User: What is the target, and where does the binder sit?

Expert: The target is a bacterial HEPN domain-containing protein, possibly just one domain of it. The site combines helical surfaces with neighbouring loops.

User: Here is the target sequence: MRAATEEWLVSARDDLETITEIVGNPRLTHVVAFHAQQCIEKGCKAILEEREEDIPHIHNLVTLHERAGVSLEADEILDVLDRLNQLYIGARYPGERGLFPEGQPSQEEARQFHRVATQFYERIHQRLKDE

And here is the starting 80-residue minibinder: SLSEEDKKIVEKLEEIAKKAIDAYLAISSVNNEQLKILSKMEDTEKVKALKEKVFAESEASDEAIDKLFDIDYELVDMLQ

How are substitutions judged?

Expert: All structures and outcomes here come from computer prediction, with nothing measured experimentally. Each design is compared with the reference, the best design so far, beginning with this one.

User: What do K36Q and D72W do? Binder Lys36 touches target Leu78, and binder Asp72 touches target Tyr93.

Expert: The pair is predicted to be harmless, with no real gain, so the reference stays. Gln36 keeps the same partner, while Trp72 shifts to target Pro94.

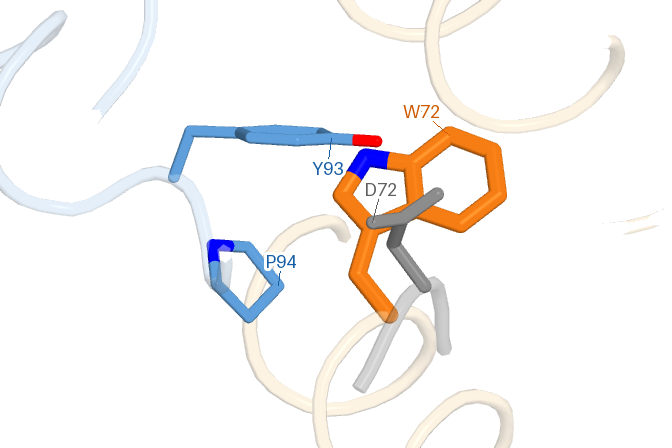
D72W near target Tyr93 and Pro94, with the old side chain gray, the new one orange and target residues blue. The close-ups each come from a single predicted structure, whose polar contacts are dashed; a bond that most other predictions lack is treated as absent in the text.

User: And S58A with I65L? Binder Ser58 hydrogen-bonds to target Thr63, and binder Ile65 grazes target Ile89.

Expert: This is predicted to be harmful. Leu65 rests against target Ile89, but Ala58 has no hydroxyl, and the lost hydrogen bond may outweigh the added packing.

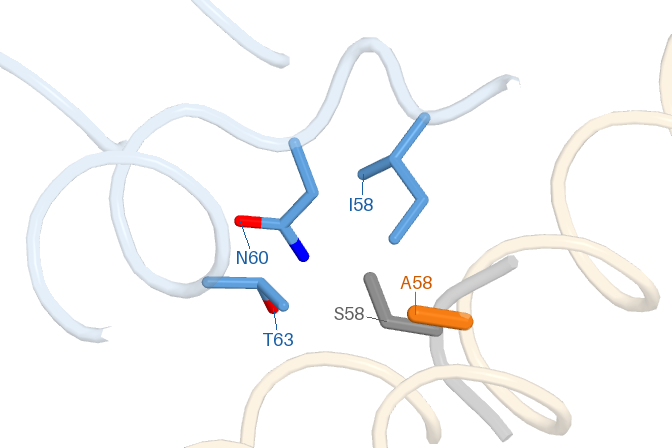
S58A near target Ile58, Asn60 and Thr63.

User: What about Y24E and F55Q? Binder Tyr24 meets target Ile89, and binder Phe55 lies across target Thr63, Glu66 and Arg67.

Expert: These are predicted to be very harmful, leaving no reliable placement for the binder. Trading both aromatic rings for polar groups probably removes too much packing.

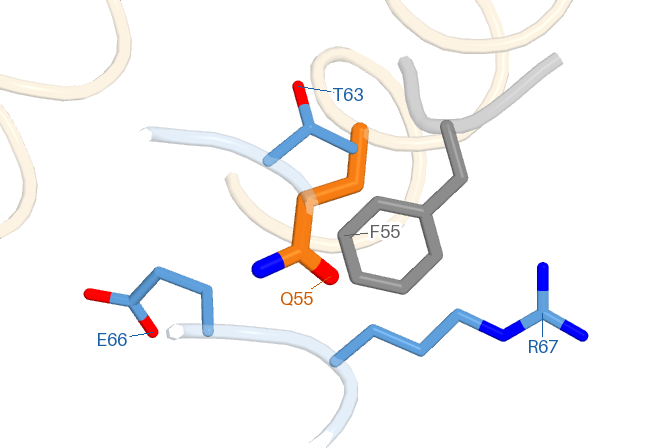
F55Q near target Thr63, Glu66 and Arg67.

User: How do K36R and D72L fare? The original binder residues touch target Leu78 and Tyr93, respectively.

Expert: They are predicted to be helpful, and this design becomes the reference. Arg36 keeps target Leu78 and adds a salt bridge to target Asp79, while Leu72 meets target Pro94. Tryptophan also reached that proline without a gain, which points tentatively to the salt bridge.

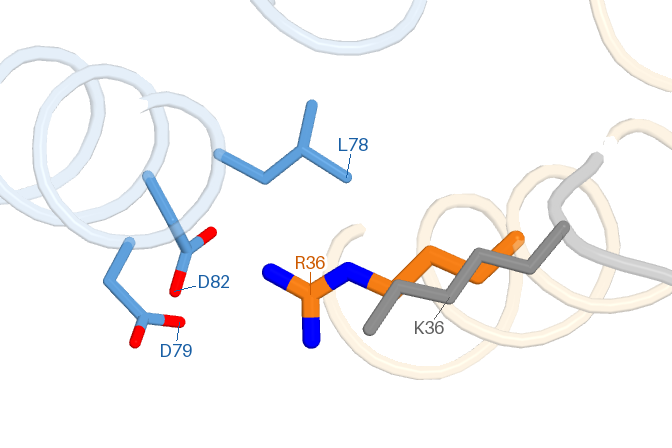
K36R near target Leu78, Asp79 and Asp82.

User: What happens with L25N and D66E? Binder Leu25 touches target Gln86. Binder Asp66 hydrogen-bonds to target His59 and forms a salt bridge with target Arg92.

Expert: The combination is predicted to be harmful. Asn25 keeps its partner and Glu66 keeps the salt bridge, but the bond to target His59 disappears, perhaps because glutamate is too long.

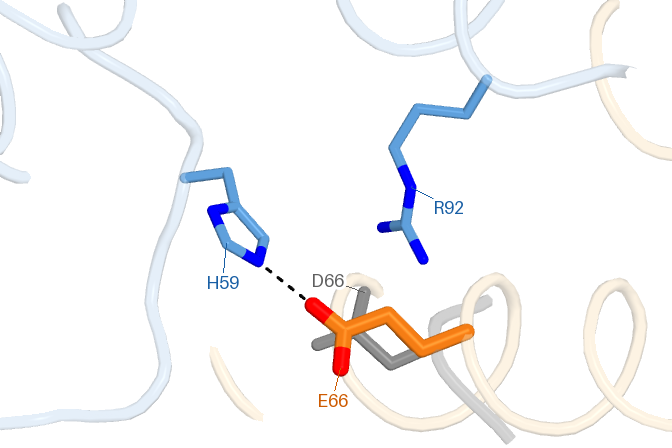
D66E near target His59 and Arg92.

User: And R36K with F55Y? Binder Arg36 contacts target Leu78 and Asp79, and binder Phe55 now rests on target Glu66 and Arg67.

Expert: Together they are predicted to be harmful. Lys36 makes no lasting contact, and Tyr55 trades target Glu66 for Thr63. The missing salt bridge is a plausible cause, though the shifted ring could contribute.

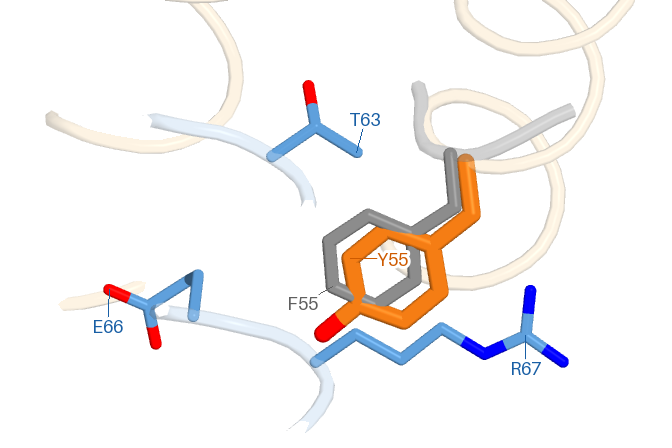
F55Y near target Thr63, Glu66 and Arg67.

User: What of F69Q and L72T? Binder Phe69 lies against target Ile89 and Arg92, and binder Leu72 against target Pro94.

Expert: This design is predicted to be harmful. Thr72 stays on the proline. Gln69 hydrogen-bonds to target Arg92 and touches Tyr93 but leaves Ile89, suggesting that polar bonds compensate poorly for hydrophobic cover here.

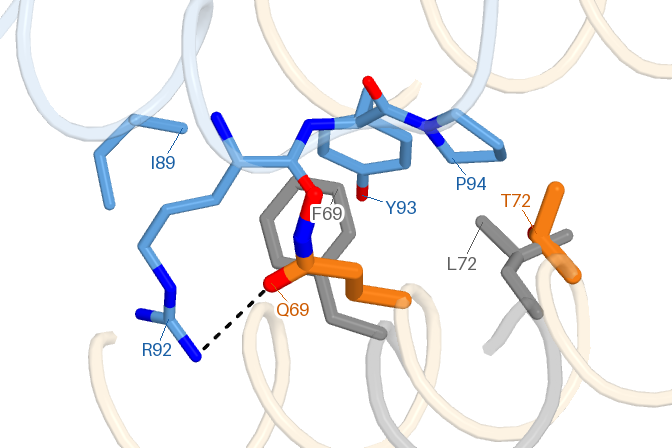
F69Q and L72T near target Ile89, Arg92, Tyr93 and Pro94.

User: Suppose L35Q accompanies D66E. Binder Leu35 sits against target Val62, Thr63 and Glu66, while binder Asp66 links target His59 and Arg92.

Expert: That is predicted to be strongly harmful. Gln35 only brushes its three partners, and binder Glu66 again loses the histidine bond. The larger drop than with L25N suggests that leucine's nonpolar fit at 35 matters.

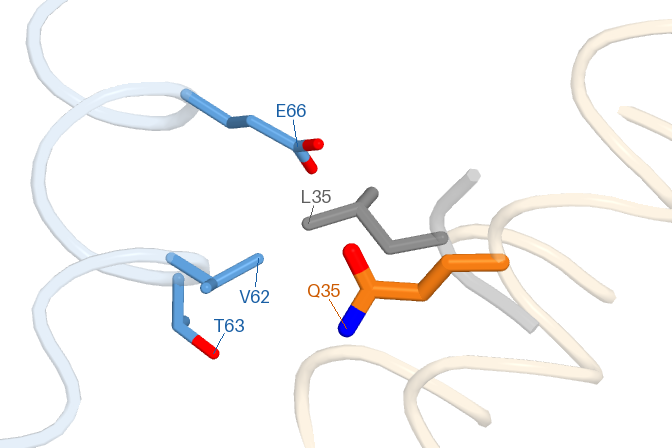
L35Q near target Val62, Thr63 and Glu66.

User: How about L13S and K51A? Binder Leu13 skims target Tyr93, and binder Lys51 forms a salt bridge with target Glu66.

Expert: The result is predicted to be very harmful, and the binder's position becomes uncertain. These contacts alone hardly explain it; either residue might also support the binder's own fold.

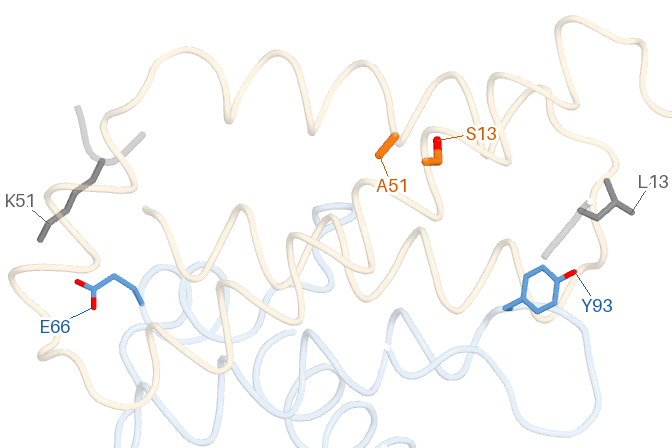
K51A and L13S, laid onto the earlier design's pose, near target Glu66 and Tyr93.

User: And D66I with F69E? Binder Asp66 engages target His59 and Arg92, and binder Phe69 covers target Ile89 and Arg92.

Expert: The two are predicted to be severely harmful, with no dependable arrangement of the complex. Isoleucine cannot form a salt bridge and glutamate poorly suits a hydrophobic neighbour, so both likely mismatch their surroundings.

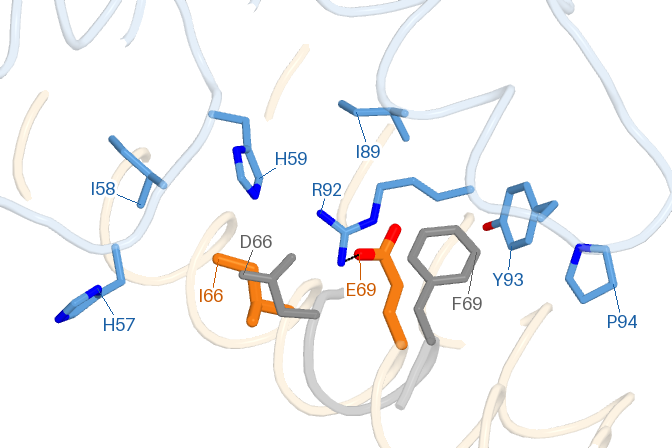
F69E and D66I near target His59, Ile89, Arg92 and Tyr93.

User: What follows from E14I and L50I? Binder Glu14 touches target Tyr93 and makes a backbone hydrogen bond with it; binder Leu50 has no persistent partner.

Expert: They are predicted to be harmless, leaving the reference unchanged. Neither isoleucine holds a contact, but gains may offset losses elsewhere: binder Lys18 picks up target Tyr93, and binder Leu25 replaces Ile21 and Tyr24 against target Ile89.

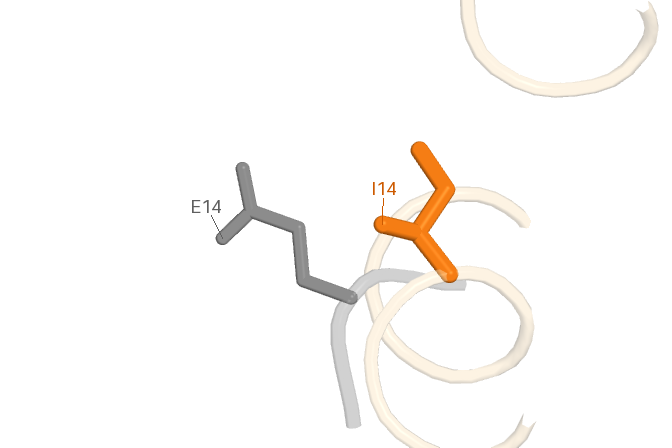
E14I, with the old binder laid onto the new pose and no target residue close enough to draw.

User: What about A17S with D66E? Binder Ala17 touches target Tyr93, and binder Asp66 bonds to target His59 and Arg92.

Expert: This pairing is predicted to be harmful. Ser17 adds a hydrogen bond to the tyrosine, yet binder Glu66 again keeps only the salt bridge. The recurring loss implicates D66E, although it never appears alone.

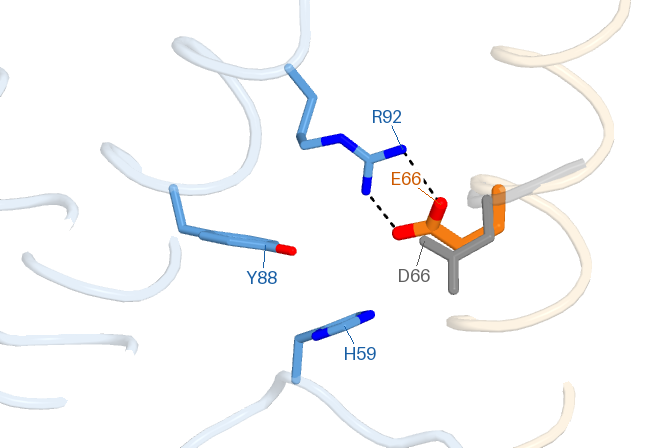
D66E near target His59, Tyr88 and Arg92.

User: And R36K with D62E? Binder Arg36 contacts target Leu78 and Asp79. Binder Asp62 nestles against target Ile58 and His59, hydrogen-bonding to the backbone of His59 and Asn60.

Expert: These are predicted to be harmful. Lys36 loses the salt bridge, Glu62 loses the bond to target Asn60, and binder Asp66 releases target His59. The longer side chain may disturb the fit along this loop.

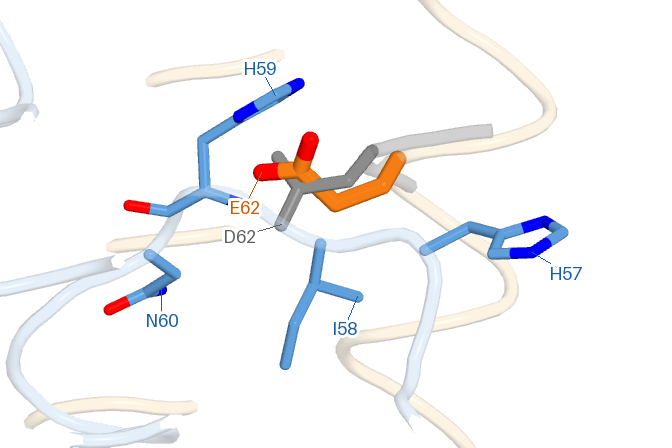
D62E near target His57, Ile58, His59 and Asn60.

User: How do S58E and D66Y compare? Binder Ser58 bonds to target Thr63, and binder Asp66 to target His59 and Arg92.

Expert: They are predicted to be highly harmful. Glu58 preserves its hydrogen bond, and Tyr66 spreads over target His59, Tyr88, Ile89 and Arg92. That broad packing apparently cannot replace aspartate's polar bonds, though Glu58 may share the blame.

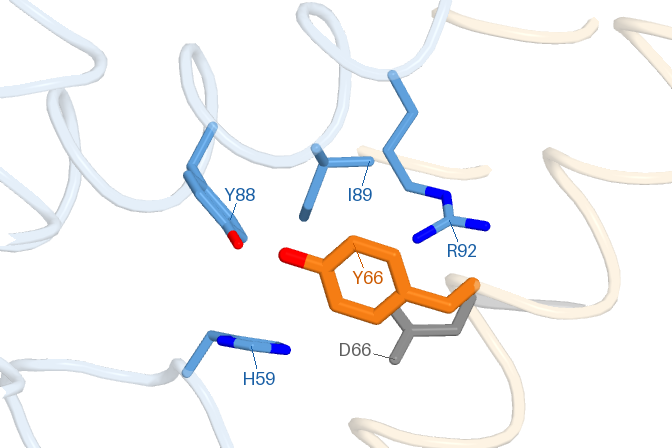
D66Y near target His59, Tyr88, Ile89 and Arg92, with the old binder laid onto the new pose.

User: What about R36K with D62N? Binder Arg36 meets target Leu78 and Asp79, and binder Asp62 meets target Ile58, His59 and Asn60.

Expert: The design is predicted to be very harmful. Lys36 again lacks the salt bridge. Asn62 keeps target Ile58 and the His59 backbone bond, but loses its His59 packing and Asn60 bond. Why it fares worse than glutamate is unclear.

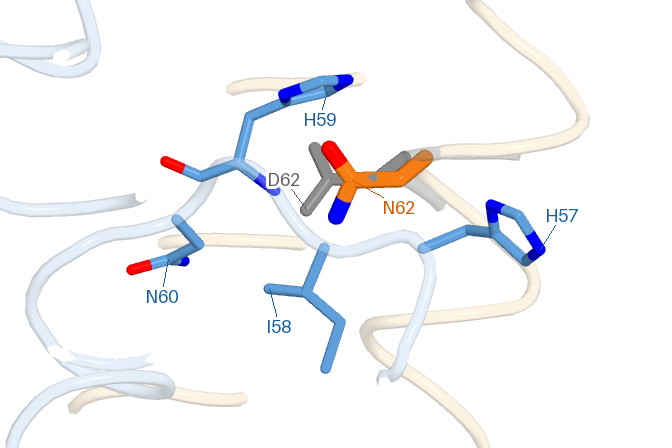
D62N near target His57, Ile58, His59 and Asn60.

User: And D62S with E63M? Binder Asp62 lies along that same loop, and binder Glu63 touches target His57.

Expert: This pair is predicted to be very helpful and becomes the reference. Ser62 fits against target His57, Ile58 and His59, keeping the His59 backbone bond, while Met63 rests on target His57. Binder Ser58, Ile65 and Asp66 gain packing, although binder Lys51 loses its salt bridge. A smaller residue may let the helix settle closer, but methionine could contribute too.

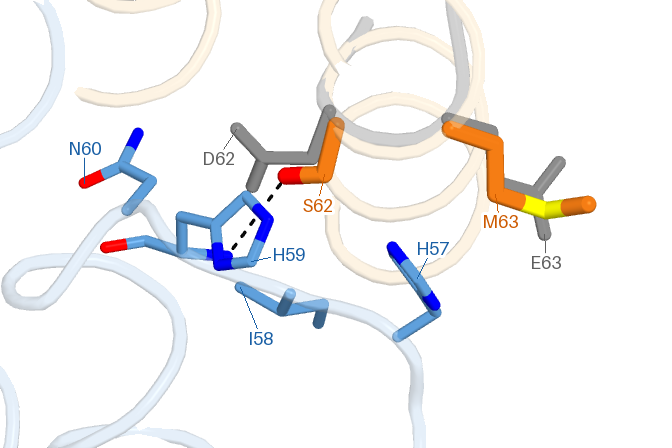
D62S and E63M near target His57, Ile58, His59 and Asn60.

User: What do Y24S and Y73A do? Binder Tyr24 touches target Ile89. Binder Tyr73 rests on target Pro94 and hydrogen-bonds to the backbone of target Arg92.

Expert: They are predicted to be strongly harmful. Ser24 scarcely reaches the isoleucine, and Ala73 keeps the proline but loses the bond. Binder Ser58 and Ser62 also lose loop packing, suggesting that the tyrosines help seat the whole binder.

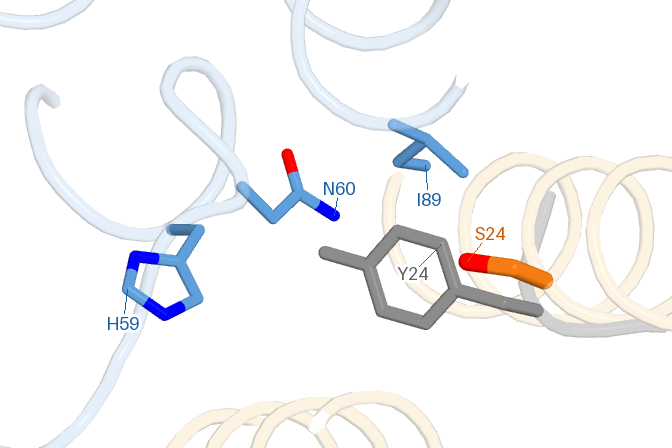
Y24S near target His59, Asn60 and Ile89.

User: Which design is best overall?

Expert: The one carrying K36R, D62S, E63M and D72L is predicted to be far better than the start: SLSEEDKKIVEKLEEIAKKAIDAYLAISSVNNEQLRILSKMEDTEKVKALKEKVFAESEASSMAIDKLFDILYELVDMLQ

Its interface is modelled confidently, although binder Arg36 and Leu72 are no longer among its steady contacts.

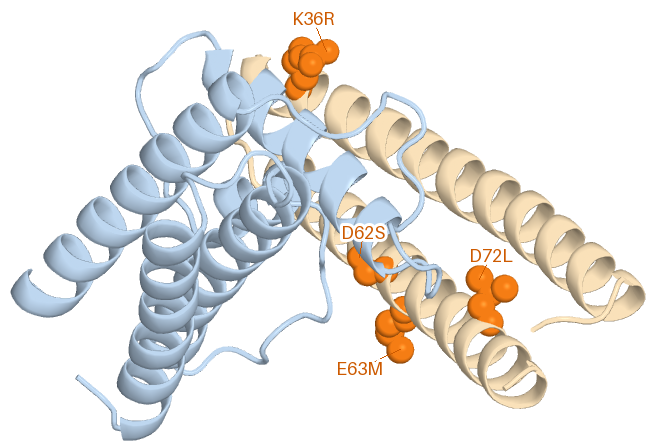
The final complex, with the target pale blue, the binder pale orange and side chains differing from the start as orange spheres.

User: So what does this target want?

Expert: Substitutions come in pairs, so individual preferences are inferred. Along the target loop from His57 to Asn60, the predictions favor a small serine at binder 62 with methionine at 63. They favor a short acid at binder 66, linking target His59 and Arg92, and serine at binder 58 for target Thr63.

Around target Ile89 and Arg92 to Pro94, they favor the binder's aromatic Tyr24, Phe69 and Tyr73. Against the target helix bearing Thr63 and Glu66, they favor nonpolar binder Leu35 and Phe55. Arginine at binder 36 looks preferable to lysine, while binder 14 and 50 appear tolerant.

The predictions argue against making those packing residues small or polar, replacing binder Asp66 even with glutamate, putting glutamate or asparagine at binder 62, or stripping binder Leu13 and Lys51 together.